Q: The target is an HTH rpiR-type domain-containing protein from Hyphomicrobiales.

Target sequence: MKKPNDVRELKGMIAAAGLRLPEQQERVARVALARPDIVAFGTISSLANECVVSPSTVVRMANALGFETFKEFKSLFRQHLRSVAGEQHGTQKP

Starting minibinder sequence: MSLEDFASKEALKRFRELGSGTPVEEAREWFEEKLKLAEEYGDEEAKDHFEFGLELIEFIENN

Backbone model:
Amino acid sequence: MKKPNDVRELKGMIAAAGLRLPEQQERVARVALARPDIVAFGTISSLANECVVSPSTVVRMANALGFETFKEFKSLFRQHLRSVAGEQHGTQKP
Amino acid sequence: MSLEDFASKEALKRFRELGSGTPVEEAREWFEEKLKLAEEYGDEEAKDHFEFGLELIEFIENN
Repeated sequence: MKKPNDVRELKGMIAAAGLRLPEQQERVARVALARPDIVAFGTISSLANECVVSPSTVVRMANALGFETFKEFKSLFRQHLRSVAGEQHGTQKP
Repeated sequence: MSLEDFASKEALKRFRELGSGTPVEEAREWFEEKLKLAEEYGDEEAKDHFEFGLELIEFIENN
């Protein structure tokens, strides 16, 4: 499965009828979309605790979405926070 | 809890405090201090979290 390139694509994959995640994995994915900072600053353990699932569930969710590792999954959310920080907190030119 | 888990938890907490109105300068000094310690001990996993925090602060300050 081809991994998404940004959070917008990830949202589309989850919404698409063709991608079905087990309930616990979908819960992790939806929590991640709702609170990107938890993922961007997170670990497998911290996200598992937040979602009340096992660490292996978090890893399986990332694999199901096309990521080889949780670190790859996390980097997508870090990219998102970088873009949001530059846009939302951006000031006018000098 | 692993050192990465600790750094992850503390970095998130500090970043959220920034969004709650903590002065940007105070947050930057905190992340810089932690990054320096992580570099001194060669803790690449902790360093990763603190570098990301500083990167976000830089985007906030510059646009």

A: Every structure and binding outcome discussed here is a computational prediction, and none comes from an experiment.

Q: What does Asp5Glu + Ala11Leu do to the starting binder?

A: It is predicted to weaken binding. In the binder's first helix, Asp5 hydrogen-bonds to target Thr43, and Ala11 rests against target Phe41. Both replacements are larger and may crowd these spots, but the variant cannot be placed reliably on the target, so the cause is uncertain. The starting design remains the parent, on which each round builds until something improves on it.

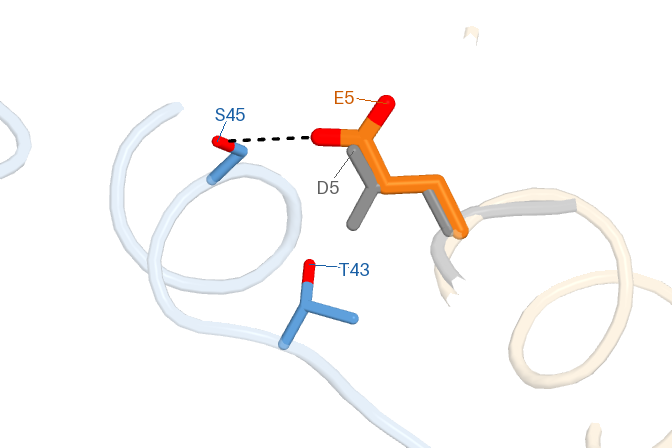
Binder Asp5Glu, with the old side chain in gray, the new one in orange, and target Thr43 and Ser45 in blue. These views use one predicted model apiece and draw its polar contacts as dashes; the text follows the consensus of the predictions, so the two can differ.

Q: What about Ser8Ala + Phe52Trp?

A: This pair is predicted to be neutral, so the parent stays. Binder position 8 trades a hydrogen bond to the target's Phe41 backbone for contact with Gly42. In the binder's third helix, Trp52 keeps the phenylalanine's contacts with target Ala40, Phe41, Arg78, Leu81 and Arg82 and adds a hydrogen bond to the Ala40 backbone. Binder Phe59 gains target Gly86, while binder Leu56 loses target Leu81. Gains and losses may cancel.

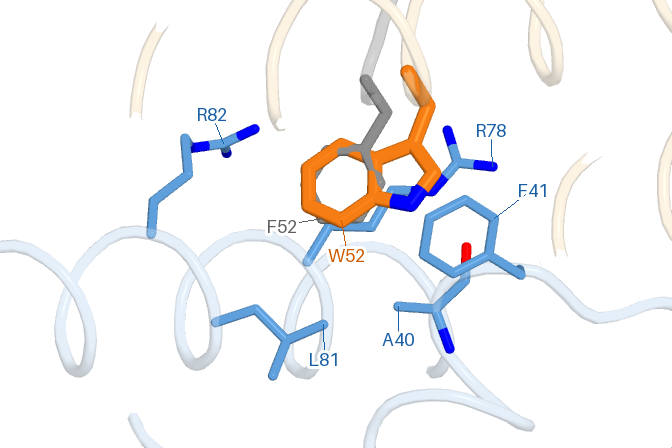
Binder Phe52Trp among target Ala40, Phe41, Arg78, Leu81 and Arg82.

Q: How does Ala11Leu + Leu56Glu fare?

A: It is strongly disfavored by the calculation. The parent's Ala11 and Leu56 both touch target Phe41, and Leu56 also meets target Leu81 and Arg82. No dependable bound structure emerges. Burying glutamate's charge against nonpolar side chains is a plausible cost, though Leu11 may contribute too.

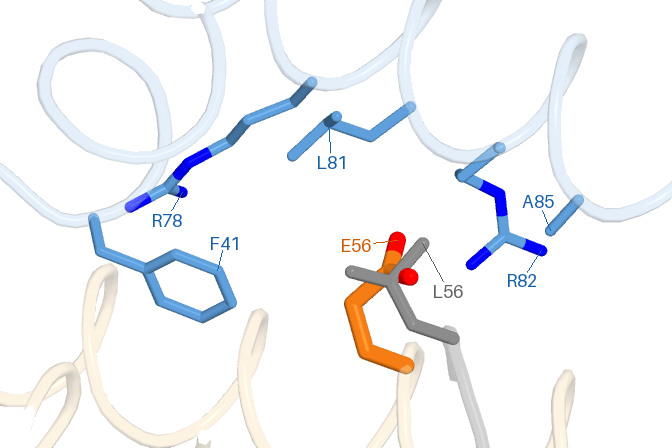
Binder Leu56Glu with target Phe41, Leu81 and Arg82.

Q: And Phe15Lys + Leu56Phe?

A: Binding is predicted to weaken greatly. The parent's Phe15 lies against target Asp37 and Phe41, so both replacements alter the group surrounding Phe41. Lysine gives up an aromatic face, and a rigid ring may not fit Leu56's space. These are inferences, since the variant's placement is unresolved.

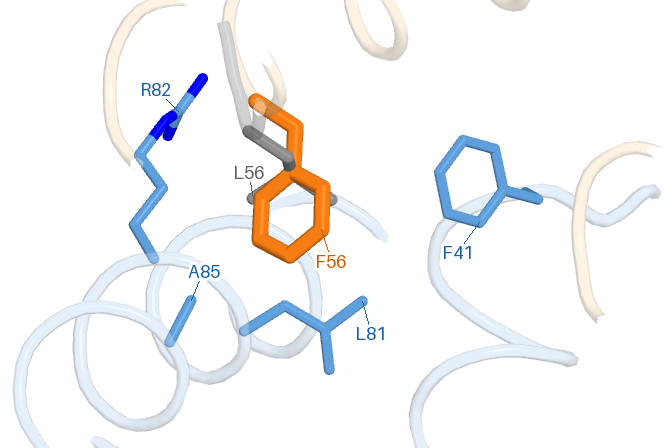
Binder Leu56Phe with target Phe41, Leu81, Arg82 and Ala85.

Q: What happens with Asp48Trp + Ile60His?

A: The pair is predicted to be harmful. In the parent, Asp48 forms a salt bridge with target Arg78, and Ile60 touches target Ala85 and His89. Tryptophan cannot supply that negative charge, and histidine is more polar than isoleucine. The modelled complex is too uncertain to show what either does instead.

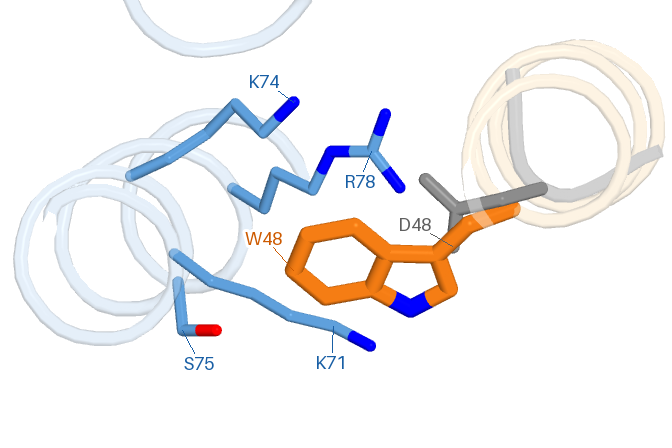
Binder Asp48Trp near target Lys71, Lys74, Ser75 and Arg78.

Q: What comes of Asp5Ser + Leu12Glu?

A: The calculation disfavors it. The parent's Asp5 bonds to target Thr43, while its Leu12 nestles against target Asp37, Ile38 and Phe41. Glutamate would bring a negative charge beside Asp37 and into a largely nonpolar patch. That may explain the result, but there is no trustworthy structure, and Ser5 may share the cost.

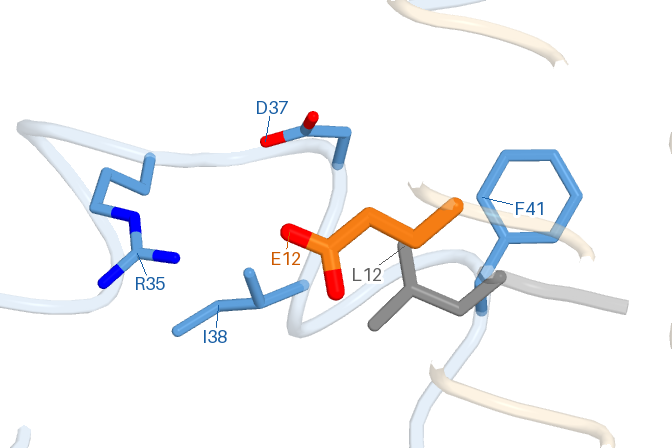
Binder Leu12Glu with target Arg35, Asp37, Ile38 and Phe41.

Q: How does Glu4Asn + Phe59Ile fare?

A: It is predicted to strengthen binding and becomes the parent. Binder Glu4 rests on target Thr43, whereas Asn4 only grazes it. Ile59 meets target Arg82 and Ala85, just as phenylalanine does. A compact branched side chain may sit more comfortably there, but the contacts do not explain the gain or show which replacement supplies it.

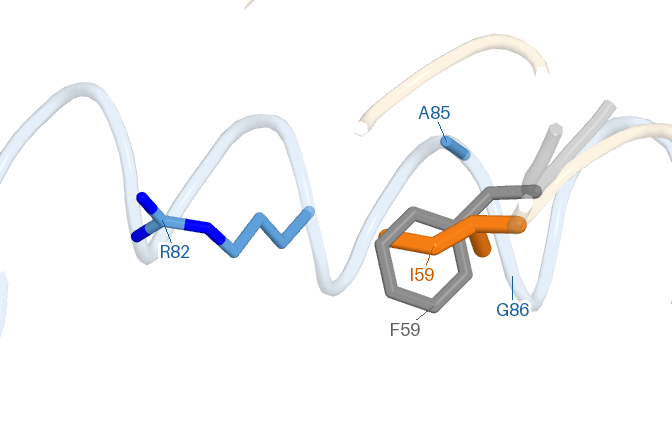
Binder Phe59Ile with target Arg82, Ala85 and Gly86.

Q: What does Ser8Trp + Leu12Phe do to this parent?

A: It is predicted to be deleterious. Trp8 touches target Phe41 and Ser46 but gives up serine's hydrogen bond to the target backbone. Phe12 keeps leucine's neighbors. Salt bridges present in this parent disappear, from binder Arg16 to target Asp37 and from binder Asp48 to target Lys74, suggesting that the added bulk shifts the binder.

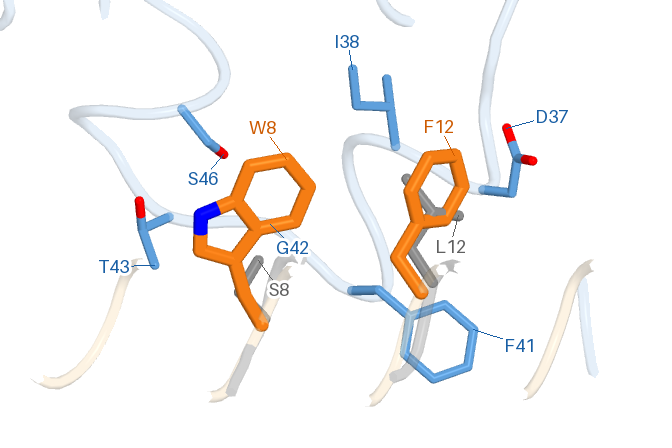
Binder Ser8Trp + Leu12Phe with target Asp37, Ile38, Phe41 and Ser46.

Q: And Asn4Gln + Phe15Gly?

A: This round is predicted to weaken binding. Gln4, like asparagine, only brushes target Thr43. Glycine removes the ring that lies against target Phe41 and also tends to destabilize helices, making it the likelier cause. Binder His49 gains contact with Phe41, while binder Asp48 loses its salt bridge to target Lys74.

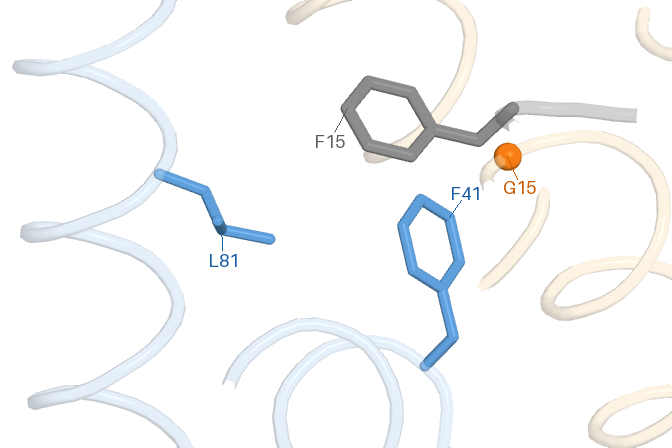
Binder Phe15Gly with target Phe41 and Leu81.

Q: What about Leu12Val + Glu55Trp?

A: It is predicted to be very harmful. The parent's Glu55 lies along target Arg82 and pairs with its charge, an attraction tryptophan cannot offer. Valine has less reach than leucine toward target Asp37, Ile38 and Phe41. Either could matter, and the variant yields no reliable binding arrangement to inspect.

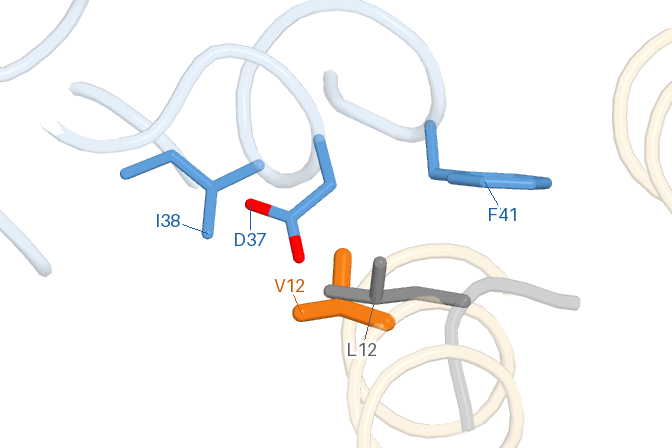
Binder Leu12Val with target Asp37, Ile38 and Phe41.

Q: What happens with Phe15Tyr + Arg16His?

A: The pair is predicted to be harmless but no better, so it is not carried forward. In this parent, Phe15 touches only target Phe41, while Tyr15 also reaches target Asp37 and Leu81. His16 touches and hydrogen-bonds to Asp37 in place of arginine's salt bridge. Broader packing may offset the lost charge pairing.

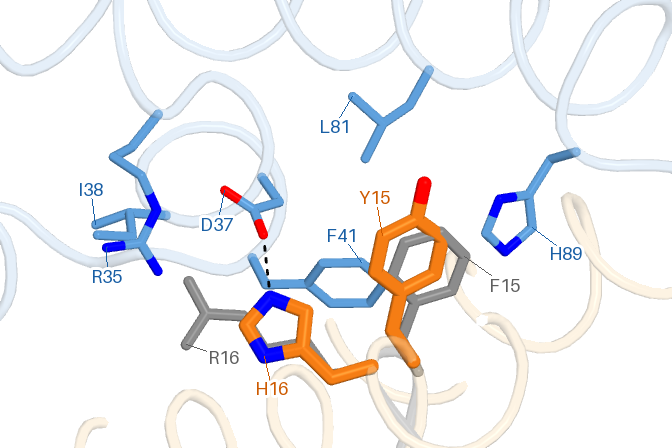
Binder Phe15Tyr + Arg16His with target Asp37, Phe41 and Leu81.

Q: How does Asp5Lys + Phe52Trp come out?

A: The calculation disfavors it heavily. Lys5 loses the hydrogen bond to target Thr43 and finds no lasting partner. Trp52 keeps phenylalanine's neighbors, this time without the extra hydrogen bond. Binder His49 gains contact with target Phe41, but binder Arg16 comes close to the like-charged target Arg35. Since Trp52 also appears in a neutral pair, suspicion leans toward the charge reversal at position 5.

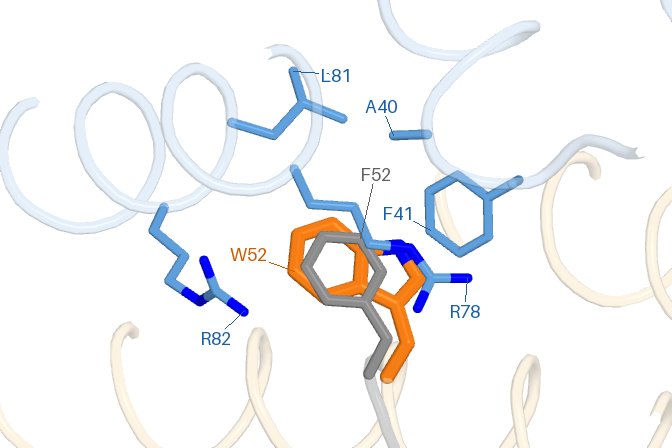
Binder Phe52Trp with target Ala40, Phe41, Arg78, Leu81 and Arg82.

Q: And Asp5His + Ser8Gln?

A: Together they are predicted to be deleterious. Gln8 keeps the hydrogen bond to the target's Phe41 backbone, adds one to Ser46, and lies against Phe41 and Gly42. His5, however, makes no persistent contact. Losing the link between binder Asp5 and target Thr43 may outweigh what glutamine adds.

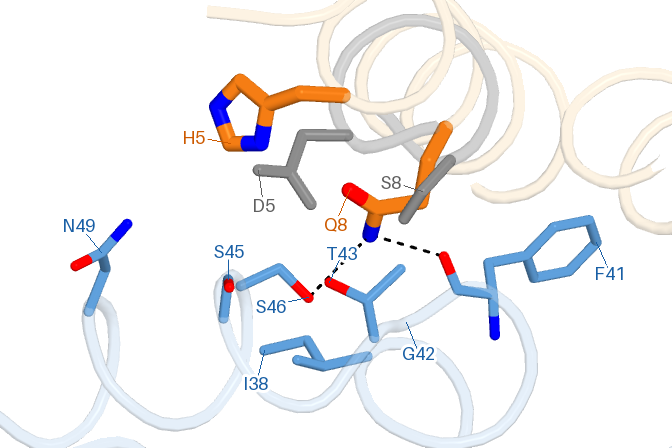
Binder Asp5His + Ser8Gln with target Phe41, Gly42, Thr43 and Ser46.

Q: What does Leu12Phe + His49Ser do?

A: It is predicted to weaken binding. The parent's His49 only skims the target around Phe41 and Arg78, whereas Ser49 hydrogen-bonds to the Phe41 backbone. Phe12 retains target Asp37, Ile38 and Phe41. These contacts leave the decline unexplained, although both rounds containing Phe12 are disfavored, hinting that leucine's shape fits better.

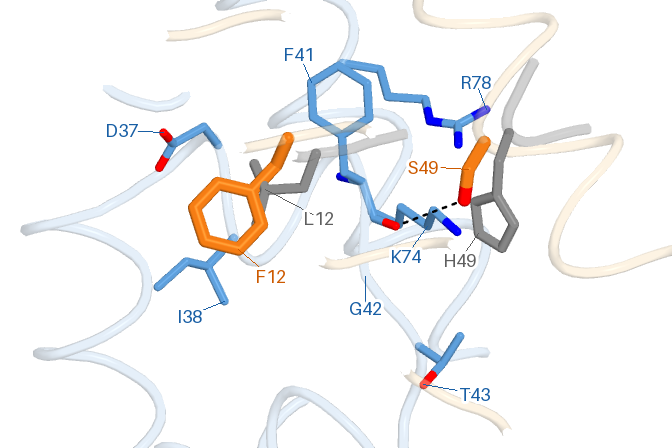
Binder Leu12Phe + His49Ser with target Asp37, Ile38, Phe41 and Arg78.

Q: What about Ser8Ala + Phe15Tyr?

A: This combination is predicted to be beneficial and becomes the parent. Ala8 exchanges serine's hydrogen bond for contact with target Gly42, and Tyr15 extends from target Phe41 to Asp37 and Leu81. Binder Asp48 loses its salt bridge to target Lys74. Alanine's preference for helices and tyrosine's wider reach may both help. Each also appears in a neutral pair, where its partner may mask a benefit, but neither is tested alone.

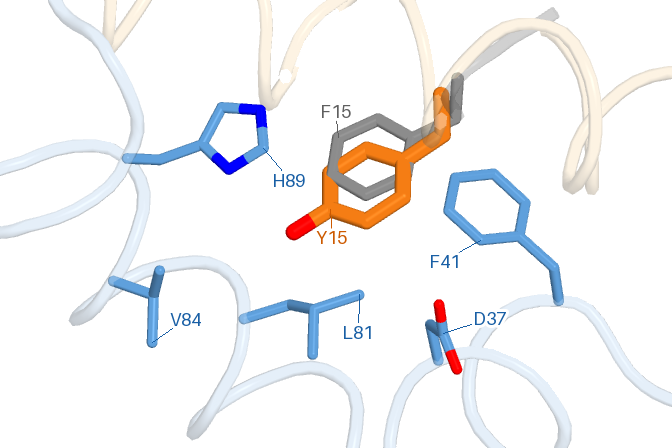
Binder Phe15Tyr with target Asp37, Phe41 and Leu81.

Q: How does Phe52Trp + Ile59Glu fare?

A: Binding is predicted to weaken sharply. Trp52 lacks phenylalanine's contact with target Arg82, and Glu59 touches Arg82 without forming a salt bridge, while losing target Ala85. Binder Glu55 also stops lying against Arg82, and binder Leu56 loses target Leu81. The binder's third helix appears to sit less snugly, and a nearby opposite charge does not rescue it.

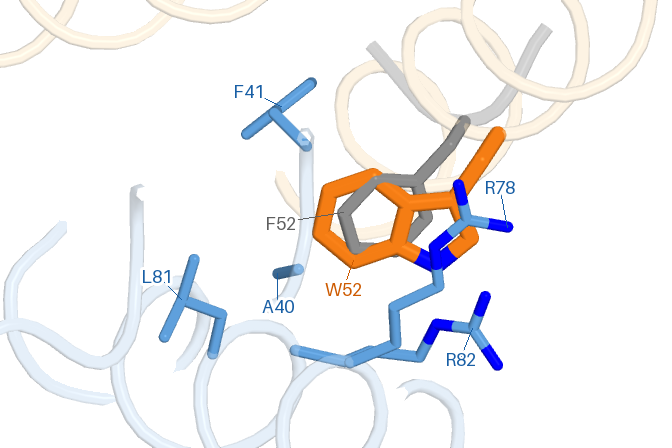
Binder Phe52Trp beside target Ala40, Phe41, Arg78, Leu81 and Arg82.

Q: What happens with Gly19Met + His49Gln?

A: It is favored by the calculation and becomes the parent. Where histidine makes only glancing contact, Gln49 hydrogen-bonds to the target backbone at Phe41 and Gly42, bonds to target Arg78, and rests against Phe41. Its flexible amide can both donate and accept hydrogen bonds, which seems to suit this spot. Gly19 has no lasting target contact, and Met19 merely brushes target Val84, but it might stabilize the binder's first helix, so the credit cannot be assigned.

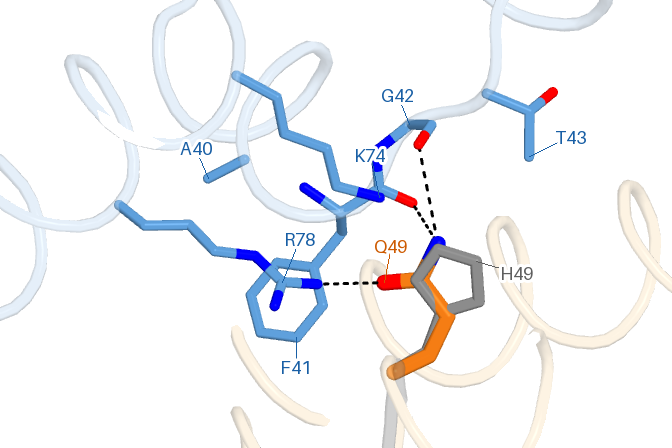
Binder His49Gln with target Phe41, Gly42 and Arg78.

Q: Which design comes out best overall?

A: The one carrying Glu4Asn + Ser8Ala + Phe15Tyr + Gly19Met + His49Gln + Phe59Ile. It is predicted to bind far better than the starting design, with a confidently modelled interface.

Final sequence: MSLNDFAAKEALKRYRELMSGTPVEEAREWFEEKLKLAEEYGDEEAKDQFEFGLELIEIIENN

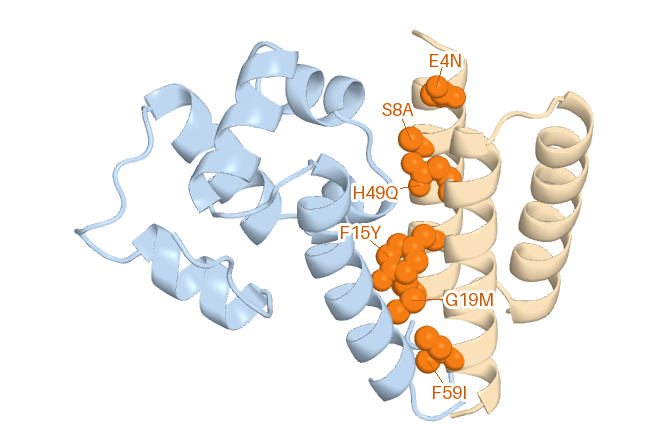
The whole final complex, with the target in pale blue, the binder in pale orange, and side chains that differ from the start as orange spheres.

Q: What does this target want from a binder?

A: The predictions favor a nonpolar enclosure around target Phe41, built from binder Ala11, Leu12, Tyr15, Phe52 and Leu56: a small residue at 11, leucines at 12 and 56, and aromatic rings at 15 and 52. Farther along, the aliphatic binder residues Ile59 and Ile60 cover target Ala85.

Around that core, they favor matched polar partners. Binder Asp5 hydrogen-bonds to target Thr43, and binder Arg16, Asp48 and Glu55 form salt bridges with target Asp37, Arg78 and Arg82, respectively. An amide at binder position 49 links the target's Phe41 and Gly42 backbone to Arg78, while a small alanine suffices at binder position 8.

The predictions disfavor pairs that put charge at binder positions 12, 15, 56 or 59, remove the ring at 15, enlarge Ala11, resize Leu12 or Leu56, or replace Asp5, Asp48 or Glu55. Tryptophan at 52 appears in no improved design. Because every round changes two residues, these preferences for individual positions remain inferences.